Q: The target is a peptidase S26 domain-containing protein, possibly just one domain of it, with this sequence: MALALTLIAGSLIALSVHQKVPAVVYNPSASAPLGYYRTLPATPLKWGDWVLVEAPDFARRLADSRGYLPANVPMIKAVAALAGDRICADGNRITINGTVAAVRLRIDHRGRPLPWWTGCRTLTNGEIFVLNRAAPSSFDGRYFGPMSRQSVLARLVHL

The starting design is a 63-residue minibinder: MLSGKSVEEMAEIVAKNPKRQAKALYGEKYDNPEDATILLTEEQFEVFRKVAERVKKELEEKQ

Computed backbone of the complex, before any changes:
């Protein structure tokens, strides 16, 4: 019973445990610091926190069809704006509270058009805006806009 | 993950290919190095750590 270590690698424990937020996330890609992250509760959040997010449905399907990431795999992004912040997209520029936060591209690395939103929004309670500002090719809020706070699966701390 | 690979197989891929893992982990379709992630339980993380140490030692012994 307490010594059933040999069968713990079995699928039954994985199924029962994996209904929750994972314990660790590994990032093998350059859009965020490489390596392992410990997951923590998704609240409270502050500017600059790393988060594990489920992108909006249209963005996940697009990413899958284009080979960026499977639709069921969440992304590691940084909190760039929260409730009360004003985000704007005008041309190639994304601003947060009047300051340029990111530049976006019209086409992806294979010449295909990227999603494009325009205008300004002041985020409400329950909204979040994510950008990996150091990664020019990041598929993030610069293309799919703000998202529900409920799409944040976990806050992440780099190990 | 979706590829049907075991936890140990994924751990070896990660340990041996620290940069270009999306294709190896998710399949030929996925070759974008910018956004890949792997989700781990505590038990799977432990496997990843053990495999990484083994692979590192093997690579050092080949030199």
């Amino acid at each position: 019973m307490a010594l059933a270590l040999t069968l713990i690698a079995g699928s039954l424990i994985a199924l029962s445990v994996h209904q929750k937020v994972p314990a660790v996330v590994y990032n093998p890609s350059a859009s965020a610091p490489l390596g392992y992250y410990r997951t923590l509760p998704a609240t409270p959040l502050k500017w600059g926190d790393w988060v594990l997010v489920e992108a909006p449905d249209f963005a996940r399907r697009l990413a899958d069809s284009r080979g960026y990431l499977p639709a069921n795999v969440p992304m590691i992004k940084a909190v760039a704006a929260l409730a009360g912040d004003r985000i704007c997209a005008d041309g190639n520029r994304i601003t947060i509270n009047g300051t340029v936060a990111a530049v976006r591209l019209r086409i992806d690395h294979r010449g295909r058009p990227l999603p494009w939103w325009t205008g300004c929004r002041t985020l409400t309670n329950g909204e979040i805006f994510v950008l990996n500002r150091a990664a020019p090719s990041s598929f993030d809020g610069r293309y799919f806009g703000p998202m529900s706070r409920q799409s944040v699966l976990a806050r992440l701390v780099h190990l | 993950m979706l590829s049907g690979k075991s936890v140990e197989e994924m751990a070896e891929i990660v340990a041996k290919n620290p940069k270009r893992q999306a294709k190896a982990l998710y399949g030929e379709k996925y070759d974008n190095p910018e956004d890949a992630t792997i989700l781990l339980t505590e038990e799977q993380f432990e496997v990843f750590r053990k495999v990484a140490e083994r692979v590192k030692k093997e690579l050092e012994e080949k030199q």

What is the site like?

A: It centres on the edge of a target strand, A23 to Y26, with Y36 and R38 nearby. Target loops add nonpolar P28, P70 and P74, while S29, S31, D64 and K77 offer polar partners. All structures and effects on binding described here are computed predictions, not laboratory measurements. Each candidate is made from the best design so far, the template, and compared with it.

Q: What does R49K do? Binder R49, in helix 3, has no steady contact with the target.

A: Computed binding goes up, and this becomes the template. K49 has no steady contact here either, but binder F45 now rests against target L159. The shorter side chain may let the helix settle differently.

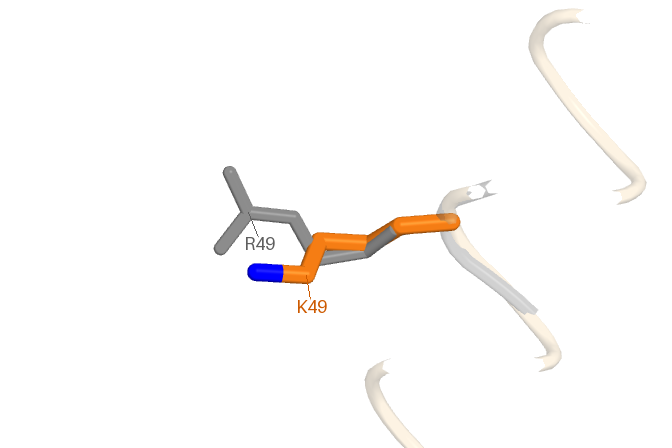
R49K, with no target residue near enough to draw; close-ups show the old side chain in gray, the new in orange and target residues in blue. Only one of the repeated predictions is pictured each time, with dashes for its possible hydrogen bonds; only those that persist from model to model count as bonds in the text.

Q: And Q21L? Binder Q21, in helix 2, lies against target P28.

A: The candidate is a better predicted binder, so L21 is kept. It touches both P28 and Y26 of the target, whose rings probably suit a hydrocarbon side chain better than a polar amide.

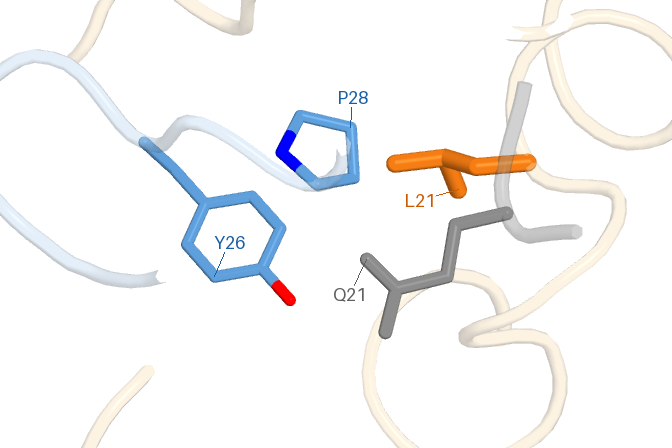
Q21L with target Y26 and P28.

Q: Binder loop residue T37 touches target V25 and I76 and hydrogen-bonds to the backbone of P74. What about T37I?

A: It comes out ahead in the prediction and is carried forward. I37 gives up the hydrogen bond and nestles among target V25, P74 and I76. In such greasy surroundings, extra nonpolar surface seems worth more than a hydroxyl.

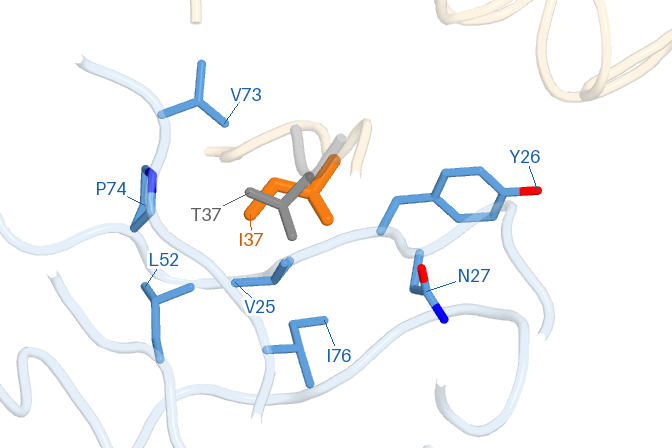
T37I among target residues including V25, P74 and I76.

Q: L39, in the binder's strand, contacts target P22, V25, L52 and P74. How does L39P fare?

A: Computed binding goes down, and the template stands. Proline reaches only target P22, so the lost hydrophobic packing is a likely cost.

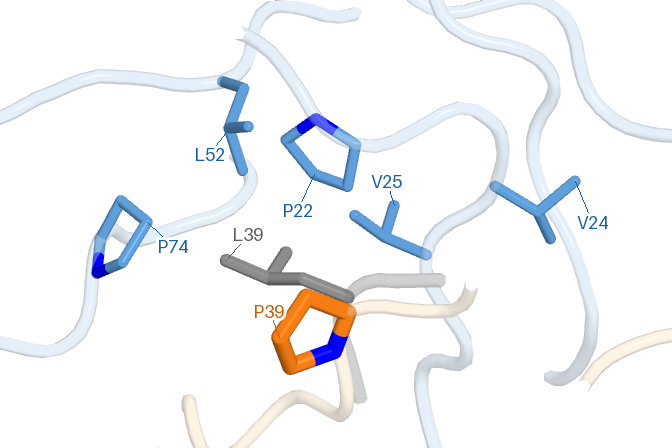
L39P with target P22, V24, V25, L52 and P74.

Q: Its neighbour I38 forms a backbone hydrogen bond with target Y26. What happens with I38A?

A: The prediction is about level, and the template keeps I38. Alanine makes the same bond, although binder L39 loses touch with target L52. Position 38 appears to contribute mainly through its backbone.

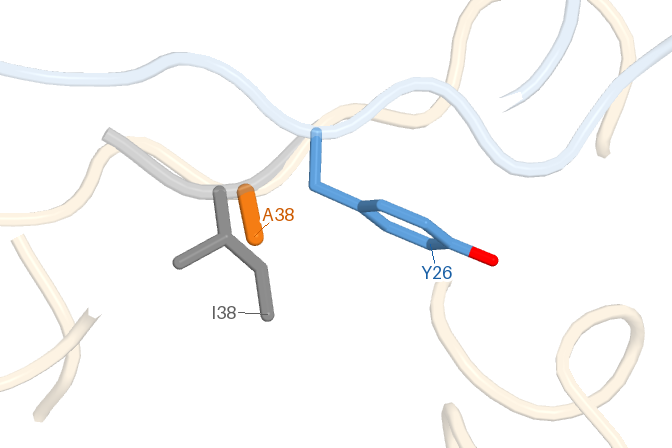
I38A beside target Y26.

Q: Suppose P33S and L39P come together. Binder P33, in a loop, has no steady contact, and L39 touches target P22, V25, L52 and P74.

A: The pair comes out ahead in the prediction, and both enter the template. S33 hydrogen-bonds to the backbone of target Y68, while P39 again touches only P22. Binder P18, K19 and R20 also gain contacts with target Y26, L34 and P28, respectively. Only S33 separates this candidate from L39P alone, so serine makes the difference in this setting, perhaps through its hydroxyl or a more flexible loop.

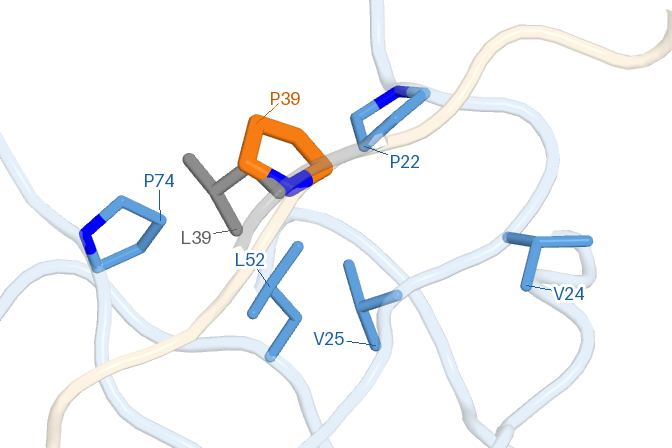
L39P from the paired mutations, with target P22, V24, V25, L52 and P74.

Q: What about binder Y26F, S33P and A36G? The binder's Y26, in helix 2, touches target P70 and V73. S33 bonds to target Y68, and the backbone of loop residue A36 to target S29.

A: Computed binding goes down sharply, and none is kept. F26 retains its packing, but P33 and G36 only graze the target, and binder E34 and D35 lose hydrogen bonds to target S31. Removing the serine and adding a flexible glycine may unsettle the loop, though the mutations' shares cannot be separated.

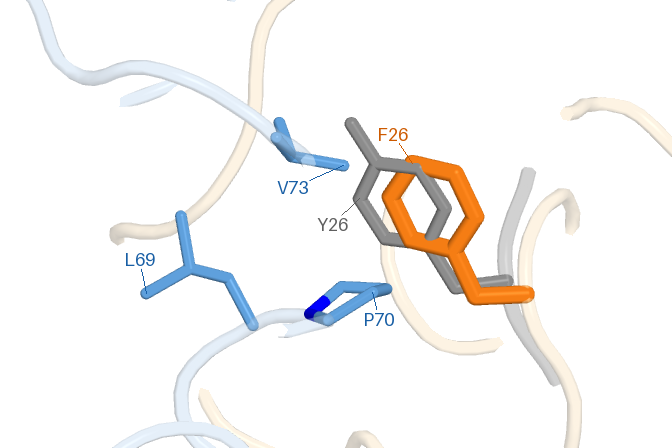
Binder Y26F with target L69, P70 and V73.

Q: And Y26M, E34R and L40R? Binder Y26 touches target P70 and V73, and loop residue E34 hydrogen-bonds to target S31 and S137. Strand residue L40 pairs its backbone with target A23 and V24 and lies against V24 and Y36.

A: This is a far poorer predicted binder, so the template is unchanged. The prediction cannot place it reliably, leaving no contacts to interpret. Arginine plausibly fits badly in leucine's nonpolar spot, but the charge reversal at 34 or the lost ring at 26 could also matter.

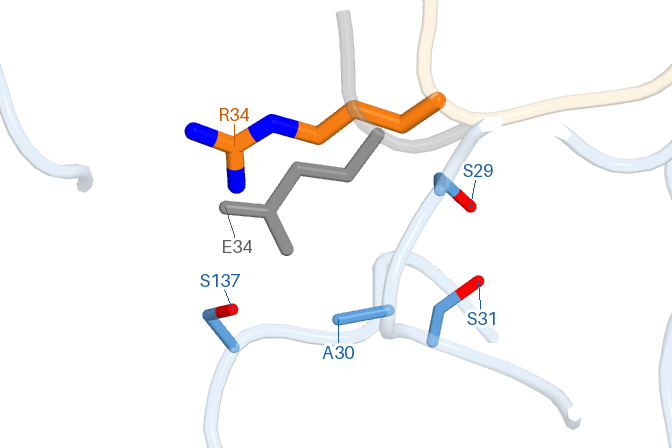
E34R with target S29, A30, S31 and S137.

Q: Binder N17 sits in a loop without steady target contact. What does N17D do?

A: It comes out behind in the prediction and is dropped. D17 also has no steady partner, while neighbouring P18, K19 and R20 lose their target contacts. The new charge may shift that stretch, but the contacts give no firm explanation.

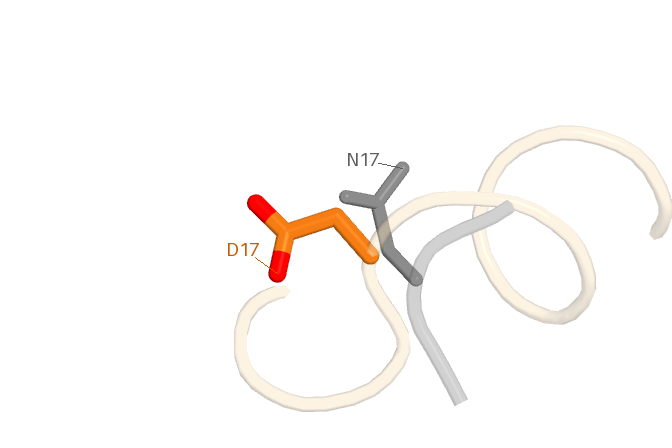
N17D, with no target residue near enough to draw.

Q: How about E34S, L40Y and F48V? Binder E34 bonds to target S31 and S137, L40 engages target A23, V24 and Y36, and F48, in helix 3, touches target Y36.

A: Computed binding goes down, and the template stays. Y40 and V48 keep the same partners, while S34 retains a backbone bond to target S31 but loses S137. That loss, or a poorer fit of the resized side chains around target Y36, could be responsible.

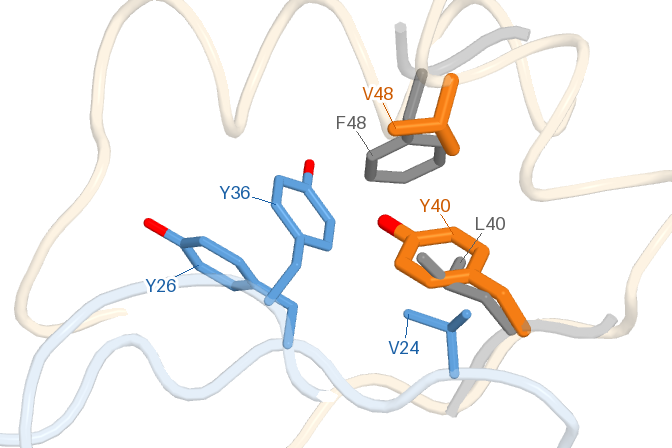
L40Y and F48V with target V24, Y26 and Y36.

Q: Binder V14, in helix 1, rests on target Y26. What does V14T give?

A: A poorer predicted binder, which is set aside. T14 still touches that ring, but binder P18, K19 and R20 lose their contacts. A hydroxyl may suit this spot less well than a methyl, at least with these neighbours.

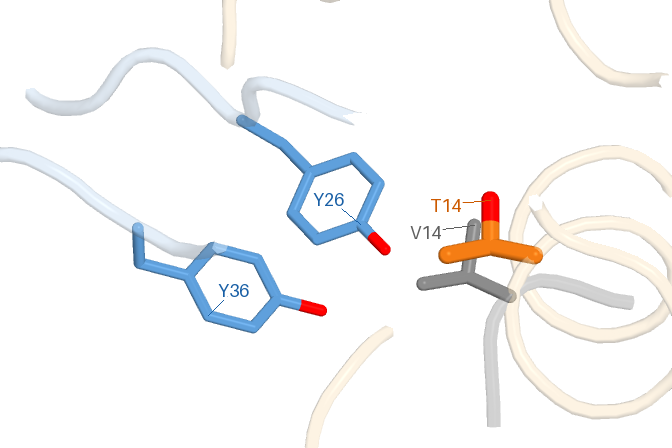
V14T with target Y26 and Y36.

Q: What if V14T comes with I38A and A52M? Binder V14 and I38 both touch target Y26, I38 also bonding to its backbone, while A52, in helix 3, has no steady contact.

A: Computed binding goes up, and all three join the template. M52 reaches target Y26, as do binder L21 and F48. T14 still touches it, and A38 keeps the backbone bond. The contacts of binder P18 to R20 vanish again, so they seem dispensable. Methionine may fill room left by the smaller residue at 38, repacking around the ring, but A52M is not tested alone.

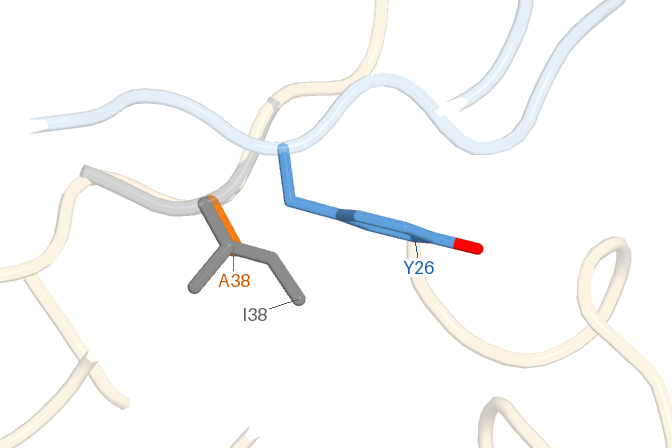
I38A from the combined mutations, beside target Y26.

Q: Binder E34 now bonds through its backbone to target S29 and S31, and through its side chain to S137. What about E34Q?

A: Computed binding barely moves, and E34 stays. Q34 keeps the backbone bonds and loses the one to target S137, suggesting that this side-chain bond adds little.

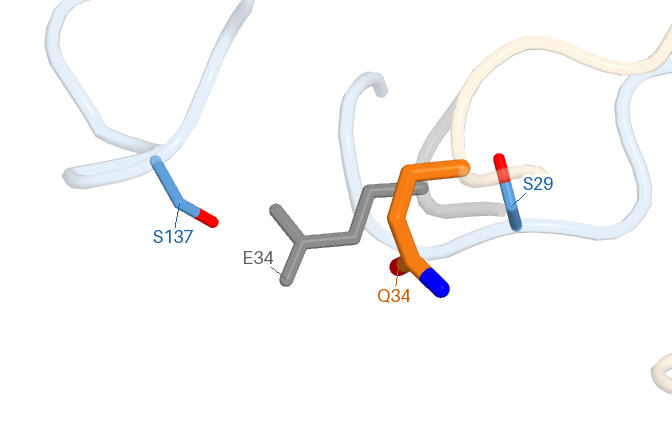
E34Q with target S29 and S137.

Q: And L2Y, S3N and K56R? Binder L2 and S3 lie in the opening loop and K56 in helix 3, all without steady target contact.

A: The candidate comes out ahead in the prediction and becomes the template. Y2 and N3 find no steady partner, and R56 only brushes target Y26, so the contacts do not explain the gain.

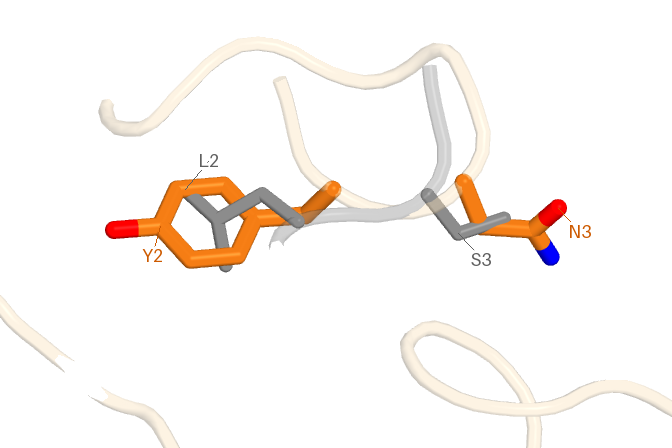
L2Y and S3N, with no target residue near enough to draw.

Q: What of P18Q, L21M and Y30P? In binder helix 2, P18 grazes target P28, and L21 touches target Y26 and P28. Loop residue Y30 hydrogen-bonds to target D64 and lies against G67, L69 and P70.

A: It falls far behind in the prediction and is discarded, with no dependable placement on the target. Proline can supply neither tyrosine's aromatic ring nor its hydroxyl, a plausible cause, though the helix mutations may contribute.

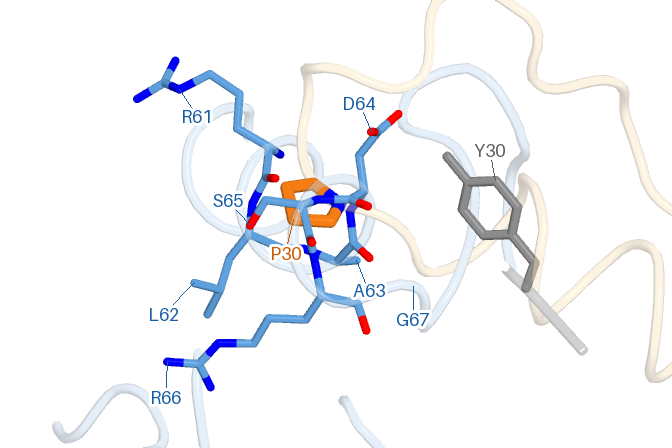
Y30P, laid onto the template's pose, with target residues including D64, S65 and G67.

Q: And P18S with F45L? Binder P18 just brushes target P28, while F45, in helix 3, contacts target V24, Y36 and L159.

A: Computed binding goes down steeply, and neither is kept. The bound arrangement is too uncertain to read. Leucine may underfill the phenylalanine's place, but both candidates that replace P18 fare badly, so that proline might also help shape the start of helix 2.

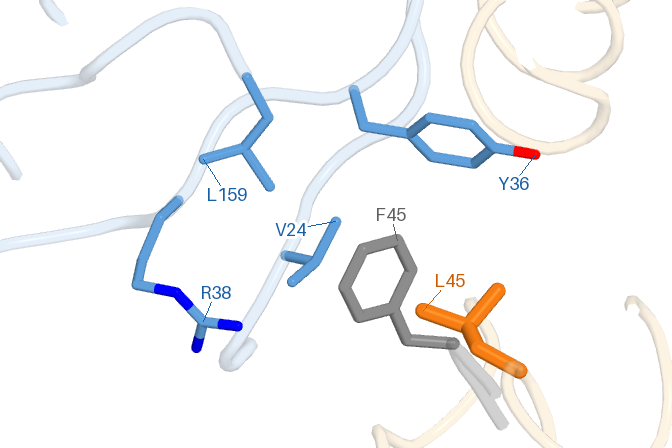
F45L, laid onto the template's pose, with target V24, Y36, R38 and L159.

Q: Which design is best overall?

A: The template carrying L2Y, S3N, V14T, Q21L, P33S, T37I, I38A, L39P, R49K, A52M and K56R. It is a far better predicted binder than the start, with a confidently modelled interface. Its sequence is: MYNGKSVEEMAEITAKNPKRLAKALYGEKYDNSEDAIAPLTEEQFEVFKKVMERVRKELEEKQ

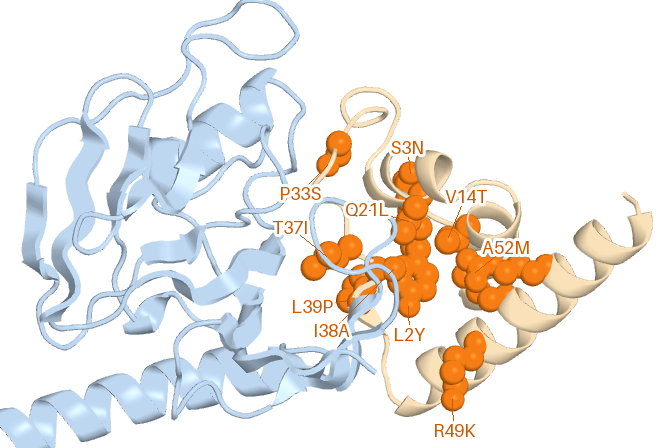
The whole final complex, with the target pale blue, the binder pale orange and side chains that differ from the start as orange spheres.

Q: So what does this target want from a binder?

A: The predictions favor a strand whose backbone, at binder positions 38 and 40, pairs with target A23, V24 and Y26, surrounded by nonpolar packing. Leucine at 21 and isoleucine at 37 have the clearest individual support. Binder T14, L21, F48 and M52 together surround target Y26, and position 38 can be small. Binder L40 and F45 cover target V24 and Y36, while binder Y26 and Y30 lay their rings against target L69 and P70.

On the polar side, the predictions favor serine at 33, at least alongside P39, and backbone bonds from position 34 to target S29 and S31, with glutamate or glutamine serving about equally. Binder K29, D35 and E42 form modelled salt bridges with target D64, K77 and R38, respectively, though no mutation tests them.

The predictions disfavor N17D, and L39P or V14T without their accompanying mutations. The largest losses come from combinations that put proline at 30 or 33 and so may disturb the central loop, bring arginine to 34 and 40, or replace P18 and F45, with no single mutation isolated as the cause.